# Designing an antibody against a PqqD family chaperone

The target is a PqqD family chaperone from Paenibacillus, involved in lasso peptide biosynthesis.

Target sequence: MIAALTLDSCVRQGEEHLASDIEGEKVLLHTGTYAYYNLGDIGGDIWSRLEGAATVRQVVDALMIDYAVERPECERRVLDFLEQLREQGLIRVEA

The binder is an antibody Fv, starting from these heavy (VH) and light (VL) domains: VH: EVQLQQSGAELVRPGALVKLSCKASGFTSDSNIMHWVKQRPEQGLELIGWINVDIGLSIYDPKFQDKASITADTSSNTAYLQLSSLTSEDTAVYYCARNEDKIIGYWGQGTTLTVSS VL: DIKMTQSPSSMSASLGESVTITCKASRDIGDQLSWYQQKPWKSPKTLIYYASNLFDGVPSRFSGSGSGQDYSLTISSLESDDTATYYCLQDEQFPNTFGSGTKLELK

A model of the two together, with the target as the first chain:
């Protein structure tokens, strides 16, 4: 059983991917499964902020500067997105 | 009350592009994964990919990554499957299917696509 | 990809009998297996998830069992409405893959 991510969780990109920009969208290829991912509009921004480790709170704080969104909604969406990426083996949780 | 309503049958020419739709109603926010599944006669069922309709993240079986594009419109609760460069191999019934929790719980009625030469 | 081998490919049975359909994965899938029923000209309907759990609204005469690589769907007390093709699906590894199907006809 894996604990759910929280705002204090520290995450970063895993190593099993290739990333590219295609027509303004961030696209990932998982090098182990060869599954192809399109990260969506904001997903690419979130992904780029994980090149170094960051807490979920730090990611939310950064997005709140650039996007007109209510903070509770931003937190929920960022947590959901990061949980999905963790399920797909694309990010890892740091101690 | 849970319903997946797919768009109507399509008859198209080779080389064309088609966009199929699947409108969801009665689902909770916790059931955000929409799958697209292809069924050809004698070929059974193949997963094309899925999208998290709330956050826009999509994933594709490698066999379909140059064929299919999956998108969603959260305001209308509608997912889309776009198929490009159509050939006779694309003639099939296409289903959308939605998770309940972590598993496929519900299926749309299917959309028949016929690519005629 | 994980290959799912279903058997038999087709079968006939009488009302009131029990039948068992098997599905073998090419590797251990850790009970990440579901079963679907597709009646003629209809969309699939979910029957079983996590190998043995009955989906809401599915009659208890359907049951799933198995582990590792070997899974079974058993339909007891067959009714004419059970005429359908049955598919398994593994969701342990992407791409998720279906079995080739088992066509069941009631005599």
């Amino acid at each position: 059983m894996i604990a759910a991510l929280t705002l204090d969780s520290c995450v970063r990109q895993g190593e099993e991917h290739l990333a590219s920009d295609i027509e303004g969208e961030k696209v990932l290829l998982h090098t182990g499964t060869y599954a192809y991912y399109n990260l969506g509009d904001i997903g690419g921004d979130i992904w780029s902020r994980l090149e170094g480790a960051a807490t979920v709170r730090q990611v939310v704080d950064a997005l709140m500067i650039d996007y007109a969104v209510e903070r509770p909604e931003c937190e929920r969406r960022v947590l959901d997105f990061l949980e999905q990426l963790r399920e797909q083996g694309l990010i890892r949780v740091e101690a | 009350e849970v319903q997946l309503q797919q768009s109507g049958a399509e008859l198209v020419r080779p080389g064309a592009l088609v966009k199929l739709s699947c409108k969801a109603s009665g689902f909770t926010s916790d059931s955000n994964i929409m799958h697209w599944v292809k069924q050809r006669p004698e070929q059974g069922l193949e997963l094309i990919g899925w999208i998290n309709v709330d956050i826009g993240l999509s994933i594709y079986d490698p066999k379909f990554q140059d064929k299919a594009s999956i998108t969603a419109d959260t305001s209308s609760n509608t997912a889309y499957l776009q198929l490009s460069s159509l050939t006779s191999e694309d003639t099939a019934v296409y289903y959308c299917a939605r998770n309940e929790d972590k598993i496929i719980g519900y299926w749309g009625q299917g959309t028949t696509l016929t690519v005629s030469s | 990809d994980i290959k799912m081998t279903q058997s038999p490919s087709s079968m006939s049975a009488s009302l009131g009998e029990s039948v068992t359909i098997t599905c073998k994965a090419s590797r251990d899938i850790g009970d990440q297996l579901s079963w679907y029923q597709q009646k003629p000209w209809k969309s699939p309907k979910t029957l079983i998830y996590y190998a043995s759990n009955l989906f809401d609204g599915v009659p208890s005469r359907f049951s799933g069992s198995g582990s590792g690589q070997d899974y079974s769907l058993t339909i007891s007390s067959l009714e004419s409405d059970d005429t359908a093709t049955y598919y398994c699906l593994q969701d342990e590894q992407f791409p998720n893959t279906f079995g080739s199907g088992t066509k069941l006809e009631l005599k």

The site spans the target's strand from Tyr34 to Asn38, the adjoining loops, and helical residues including Ile42, Arg77, Phe81 and Gln84. Binder residues are marked heavy or light and numbered sequentially along each chain; unmarked residues are the target's.

Every structure and binding effect here is computed, not measured. Each variant is built on and compared with the baseline, the best design so far.

## Heavy CDR-H2 against the helices and strand

Problem: If you try heavy I55Y, what outcome would you anticipate?

Solution: A predicted decline. Heavy Ile55 rests against target Asp80 and Phe81. Tyrosine packs on Arg77 and Asp80 and hydrogen-bonds to the latter, but leaves Phe81. Heavy Asp54 also loses its salt bridge to Arg76, and heavy Trp50 its contact with Gln84. The new bond apparently cannot repay these losses.

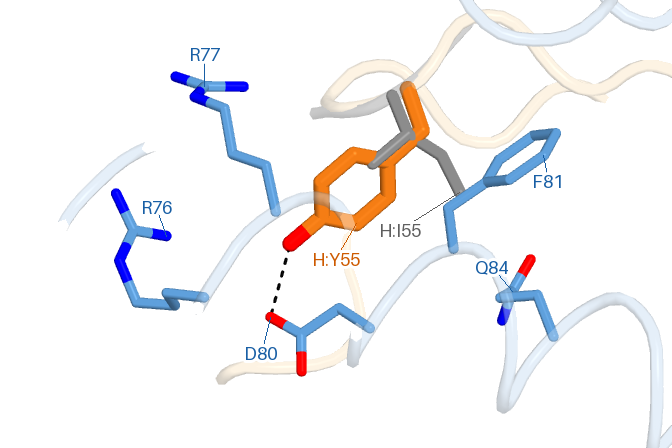
Heavy I55Y near target Arg77, Asp80 and Phe81, with the old side chain gray, the new one orange and target residues blue. These views use one predicted model apiece and draw its polar contacts as dashes; the text goes by what most predictions agree on, which may be fewer bonds.

Problem: What is the likely effect of heavy I55Y, L57V and I59V together?

Solution: A large predicted loss, with no reliable pose. In the baseline, heavy Leu57 lies against target Tyr37, Leu39, Phe81 and Gln84, and heavy Ile59 against Ala35 and Tyr37. Shortening both may thin the hydrophobic contact, though the tyrosine is already unfavorable alone.

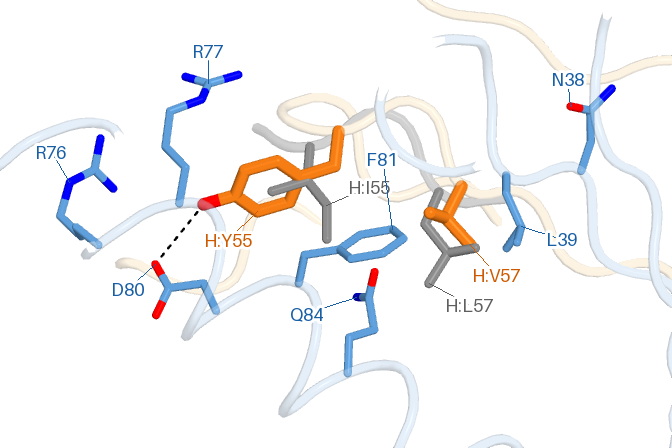
Heavy L57V and I55Y near target Leu39, Asp80 and Phe81.

Problem: Does heavy I55F affect how the binder holds the target?

Solution: It seems to: predicted binding weakens. Phenylalanine keeps Phe81, reaches Ile42, Ile46, Arg77 and Val78, and forms a backbone hydrogen bond with Gly43. However, the salt bridge to Arg76 passes from heavy Asp54 to heavy Asp30, and heavy Leu57 leaves Gln84. Fitting the ring may displace its neighbors.

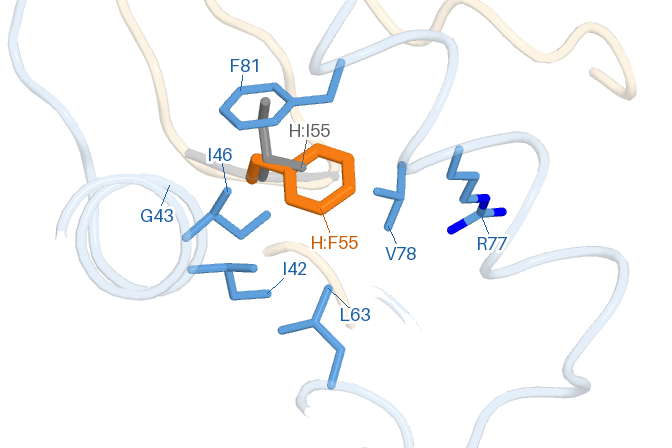
Heavy I55F among target Ile42, Ile46, Val78 and Phe81, with the old binder laid onto the new pose.

Problem: What would you expect from heavy N52S?

Solution: A decline in predicted binding. Heavy Asn52 hydrogen-bonds to target Gln84, while serine makes no lasting contact. Its shorter side chain probably cannot reach. The starting design remains the baseline.

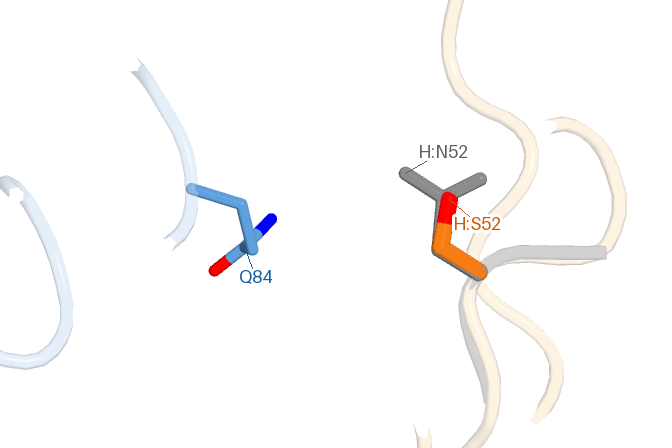
Heavy N52S beside target Gln84.

Problem: How are heavy I55V, L57F and S58Y likely to fare together?

Solution: Far worse in the prediction, which settles on no dependable pose. The swaps alter two side chains that meet target Phe81, plus heavy Ser58, whose backbone bonds to Asn38. Which swap is responsible is unclear.

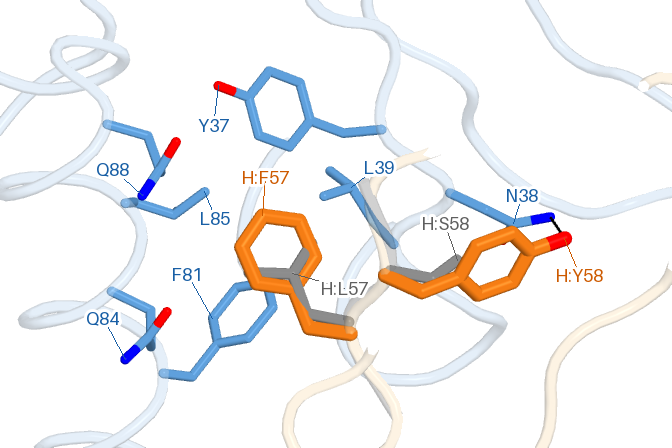
Heavy L57F and S58Y near target Tyr37, Asn38 and Phe81.

Problem: Tell me whether heavy L57F alone affects binding.

Solution: It seems to: predicted binding improves. Phenylalanine keeps leucine's contacts with target Tyr37, Leu39, Phe81 and Gln84 and adds Leu85. Heavy Asn52 now also packs against Gln84, and heavy Ile55 against Ile42. The ring plausibly fills this largely hydrophobic patch more completely. This variant becomes the baseline.

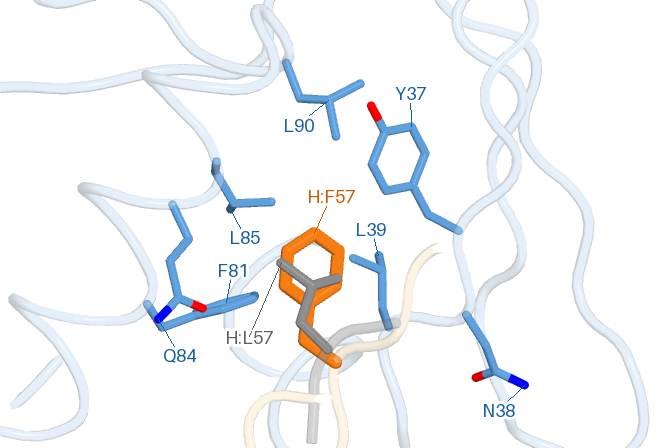
Heavy L57F among target Tyr37, Leu39, Phe81 and Leu85.

## The heavy loops around the helical face

Problem: If you combine heavy V53P, I55F and D101G, what do you anticipate?

Solution: A predicted decline. Heavy positions 53 and 101, the latter in CDR-H3, make no steady target contact before or after. Heavy Phe55 adds Ile46, Arg77 and Val78 to isoleucine's Ile42 and Phe81, while heavy Asp54 again loses Arg76. This echoes I55F alone, although the other swaps could affect loop shape.

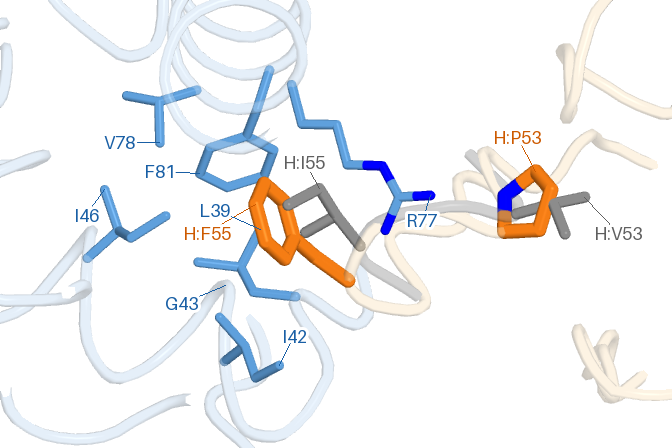
Heavy I55F and V53P, with target Ile42, Ile46, Arg77 and Phe81.

Problem: What is the likely effect of heavy I55P?

Solution: A steep predicted loss, with no trustworthy pose. Heavy Ile55 contacts target Ile42 and Phe81. Proline has less reach, restricts the backbone and lacks an amide hydrogen, so it may distort the loop.

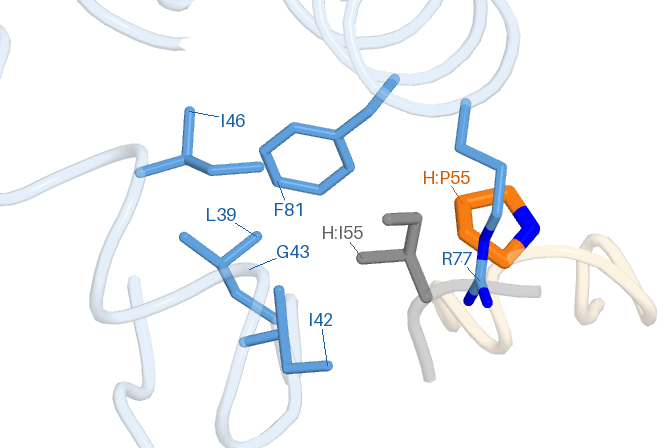
Heavy I55P near target Ile42 and Phe81.

Problem: Do heavy N32H, N52W and S58N together change binding?

Solution: They seem to: predicted binding weakens greatly, and the pose is uncertain. In the baseline, heavy Asn32 of CDR-H1 grazes target Asp80, heavy Asn52 bonds to Gln84, and heavy Ser58 pairs with Asn38's backbone. Crowding by tryptophan is plausible, but no swap is isolated.

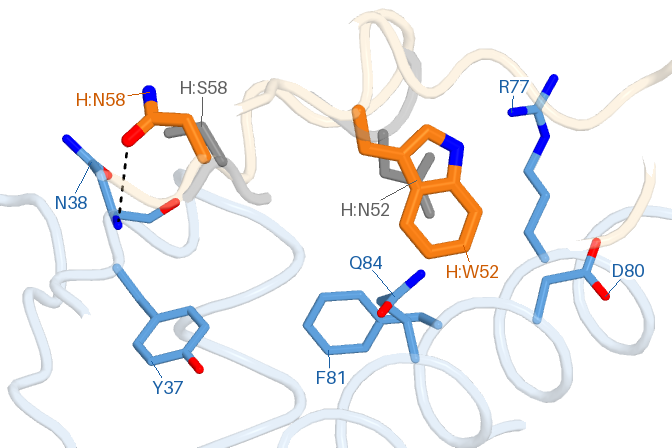
Heavy N52W and S58N near target Asn38, Asp80 and Gln84.

Problem: What outcome would you anticipate for heavy I33H in CDR-H1?

Solution: A decline in predicted binding. Histidine retains isoleucine's packing on target Gln84 and adds a hydrogen bond to it, while heavy Asn52 gains one to Asp80. Heavy Ile55, however, loses Ile42. The polar gains may not cover that hydrophobic loss and the cost of shedding water.

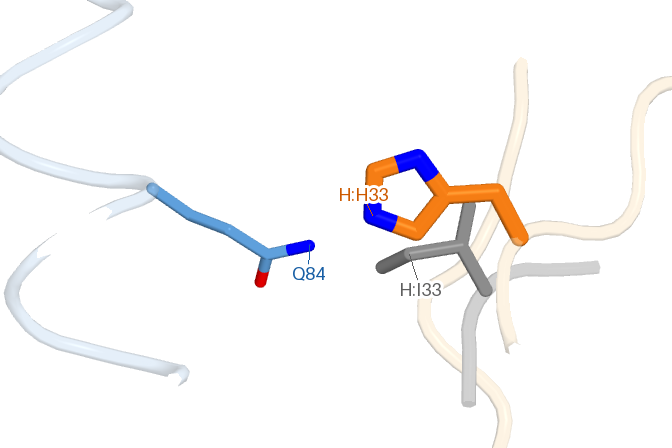
Heavy I33H beside target Gln84.

## The strand edge and neighboring loop

Problem: What is heavy S58Q likely to do?

Solution: It brings a predicted gain. Glutamine preserves serine's backbone hydrogen bond with target Asn38 and also packs against that residue. A longer polar side chain seems to add contact without disturbing the pairing. The baseline now carries heavy L57F and S58Q.

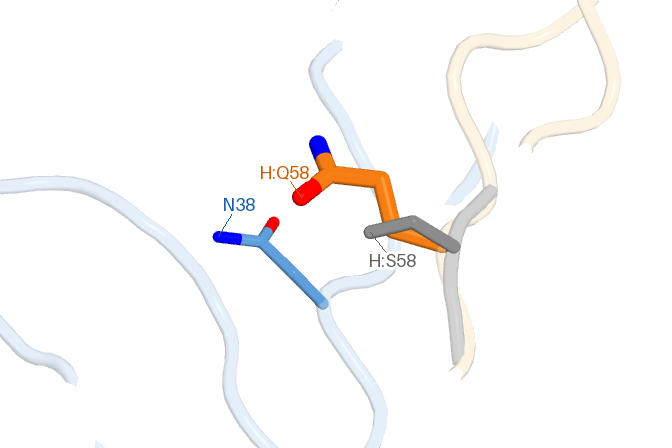
Heavy S58Q beside target Asn38.

Problem: Tell me whether heavy G56D affects binding.

Solution: It seems to: predicted binding weakens sharply. Both glycine and aspartate only skim target Asn38, Leu39 and Gly40. Elsewhere, heavy Ser29 and heavy Asn32 lose hydrogen bonds to Arg76 and Asp80, and heavy Asn52 stops packing on Gln84, while heavy Ile55 gains Asp80 and heavy Phe57 gains Gln88. With these neighbors, aspartate may shift how the loops sit.

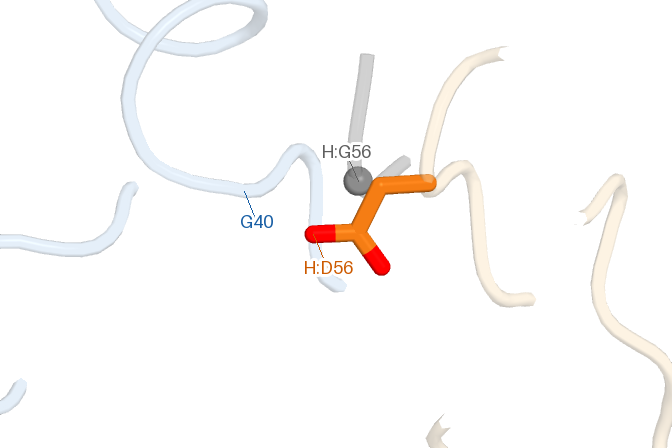
Heavy G56D near target Gly40.

## Polar and hydrophobic contacts across the site

Problem: If you try heavy N52D, F57L and K102R together, what would you expect?

Solution: A large predicted decline. Heavy Leu57 touches the same residues as phenylalanine, and heavy Arg102 keeps lysine's salt bridge to target Glu87. Heavy Asp52 loses Gln84, heavy Asp54 sits near the like-charged Asp80, and the CDR-H1 bonds to Arg76 and Asp80 disappear. Extra negative charge may be unwelcome here, but the variant also undoes the favorable L57F.

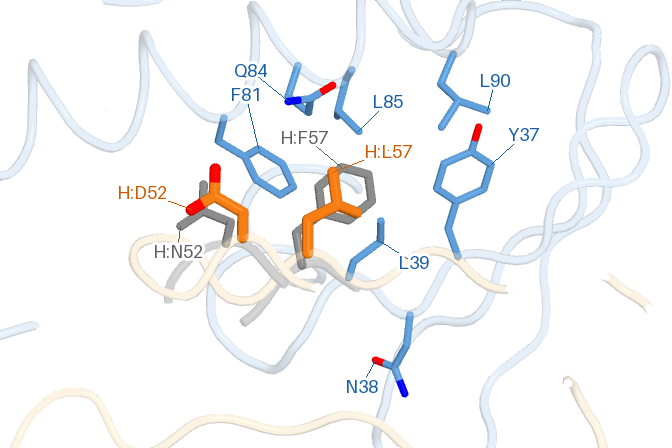
Heavy F57L and N52D near target Tyr37, Phe81 and Gln84.

Problem: What is the likely effect of heavy G56R and F57S with light F94M?

Solution: A severe predicted loss, leaving no credible pose. The swaps put a bulky charge beside target Gly40, remove the heavy Phe57 ring from its hydrophobic patch, and replace light Phe94, the CDR-L3 contact with Ala35. The lost heavy-chain ring is a reasonable suspect, though the effects cannot be separated.

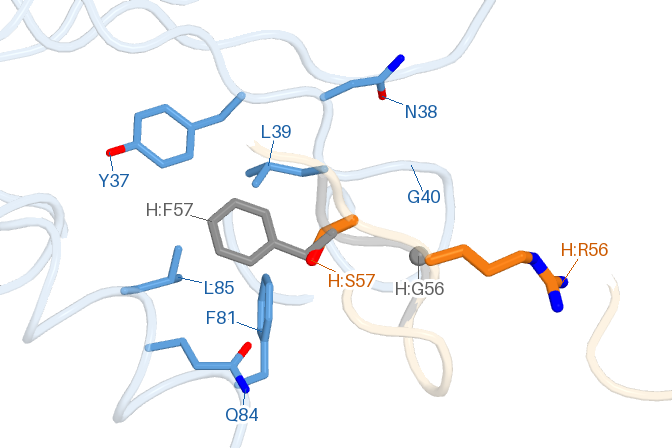
Heavy F57S and G56R near target Leu39, Gly40 and Phe81.

Problem: Do heavy I55M, G56D and I59V together affect binding?

Solution: They seem to: predicted binding improves. Heavy Met55 keeps Ile42 and Phe81 and adds Arg77. Heavy Asp56 still only brushes the target, and heavy Val59 keeps Tyr37 but gives up Gln88, which heavy Trp50 picks up. Heavy Ile33 gains Gln84 as heavy Phe57 leaves it. Heavy Asp54 trades its salt bridge with Arg77 for a backbone hydrogen bond and moves away from Glu73.

Flexible methionine may let the loop accommodate the aspartate that fares badly alone, but no single swap can take the credit. All three enter the baseline.

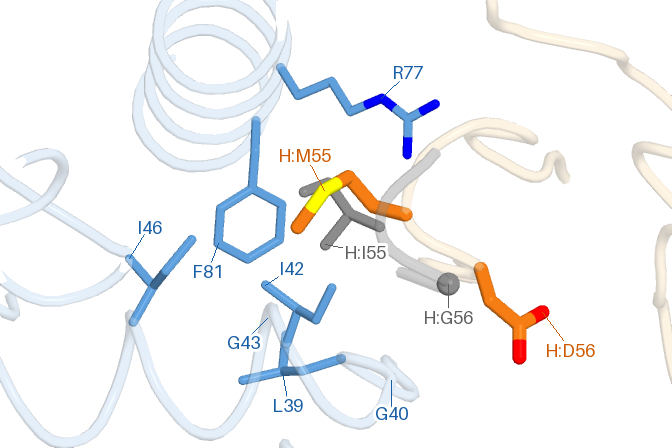
Heavy I55M and G56D near target Gly40, Ile42, Arg77 and Phe81.

## The rim at CDR-H1

Problem: What outcome would you anticipate for heavy S29G?

Solution: Essentially no predicted change. Serine and glycine both make only glancing contact with target Arg76, so this side chain probably contributes little. The baseline keeps serine.

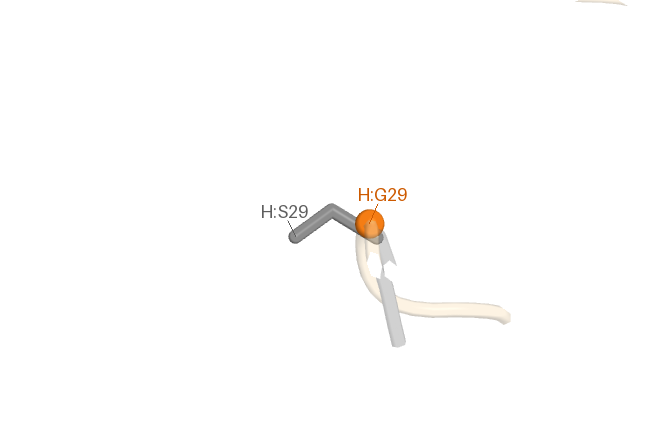
Heavy S29G, with no target residue close enough to be drawn.

## What this target wants from a binder

The best design carries heavy I55M, G56D, L57F, S58Q and I59V. It has a confidently modelled interface and is predicted to bind far better than the start.

Final sequence: VH: EVQLQQSGAELVRPGALVKLSCKASGFTSDSNIMHWVKQRPEQGLELIGWINVDMDFQVYDPKFQDKASITADTSSNTAYLQLSSLTSEDTAVYYCARNEDKIIGYWGQGTTLTVSS VL: DIKMTQSPSSMSASLGESVTITCKASRDIGDQLSWYQQKPWKSPKTLIYYASNLFDGVPSRFSGSGSGQDYSLTISSLESDDTATYYCLQDEQFPNTFGSGTKLELK

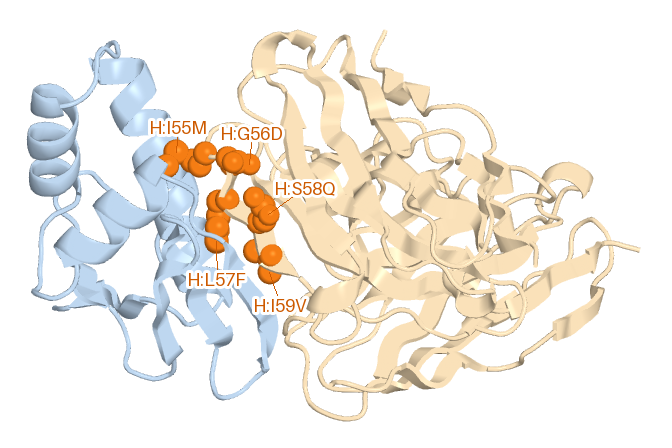
The whole final complex, with the target pale blue, the binder pale orange and side chains that differ from the start as orange spheres.

The predictions favor an interface centered on CDR-H2. Heavy position 57 suits phenylalanine, set against target Tyr37, Leu39, Phe81 and Leu85. Heavy position 55 suits a nonaromatic hydrophobic side chain reaching Ile42 and Phe81: isoleucine, or methionine alongside heavy Asp56 and heavy Val59.

Along the target strand, the favored design keeps backbone hydrogen bonds from heavy Gln58 to Asn38 and from heavy Tyr60 to Tyr36, with both side chains adding packing. Heavy Pro62 and light Phe94 meet Ala35. On the helix, heavy Asn52 and heavy Asn32 supply neutral amides for Gln84, flanked by heavy Ile33 and heavy Trp50. Heavy Asp54 and heavy Lys102 provide opposite charges for Arg76 and Glu87.

The predictions disfavor tyrosine, phenylalanine or proline at heavy 55, serine at heavy 52, histidine at heavy 33, and heavy G56D on its own. Here, an added contact is worth having mainly when the surrounding ones survive.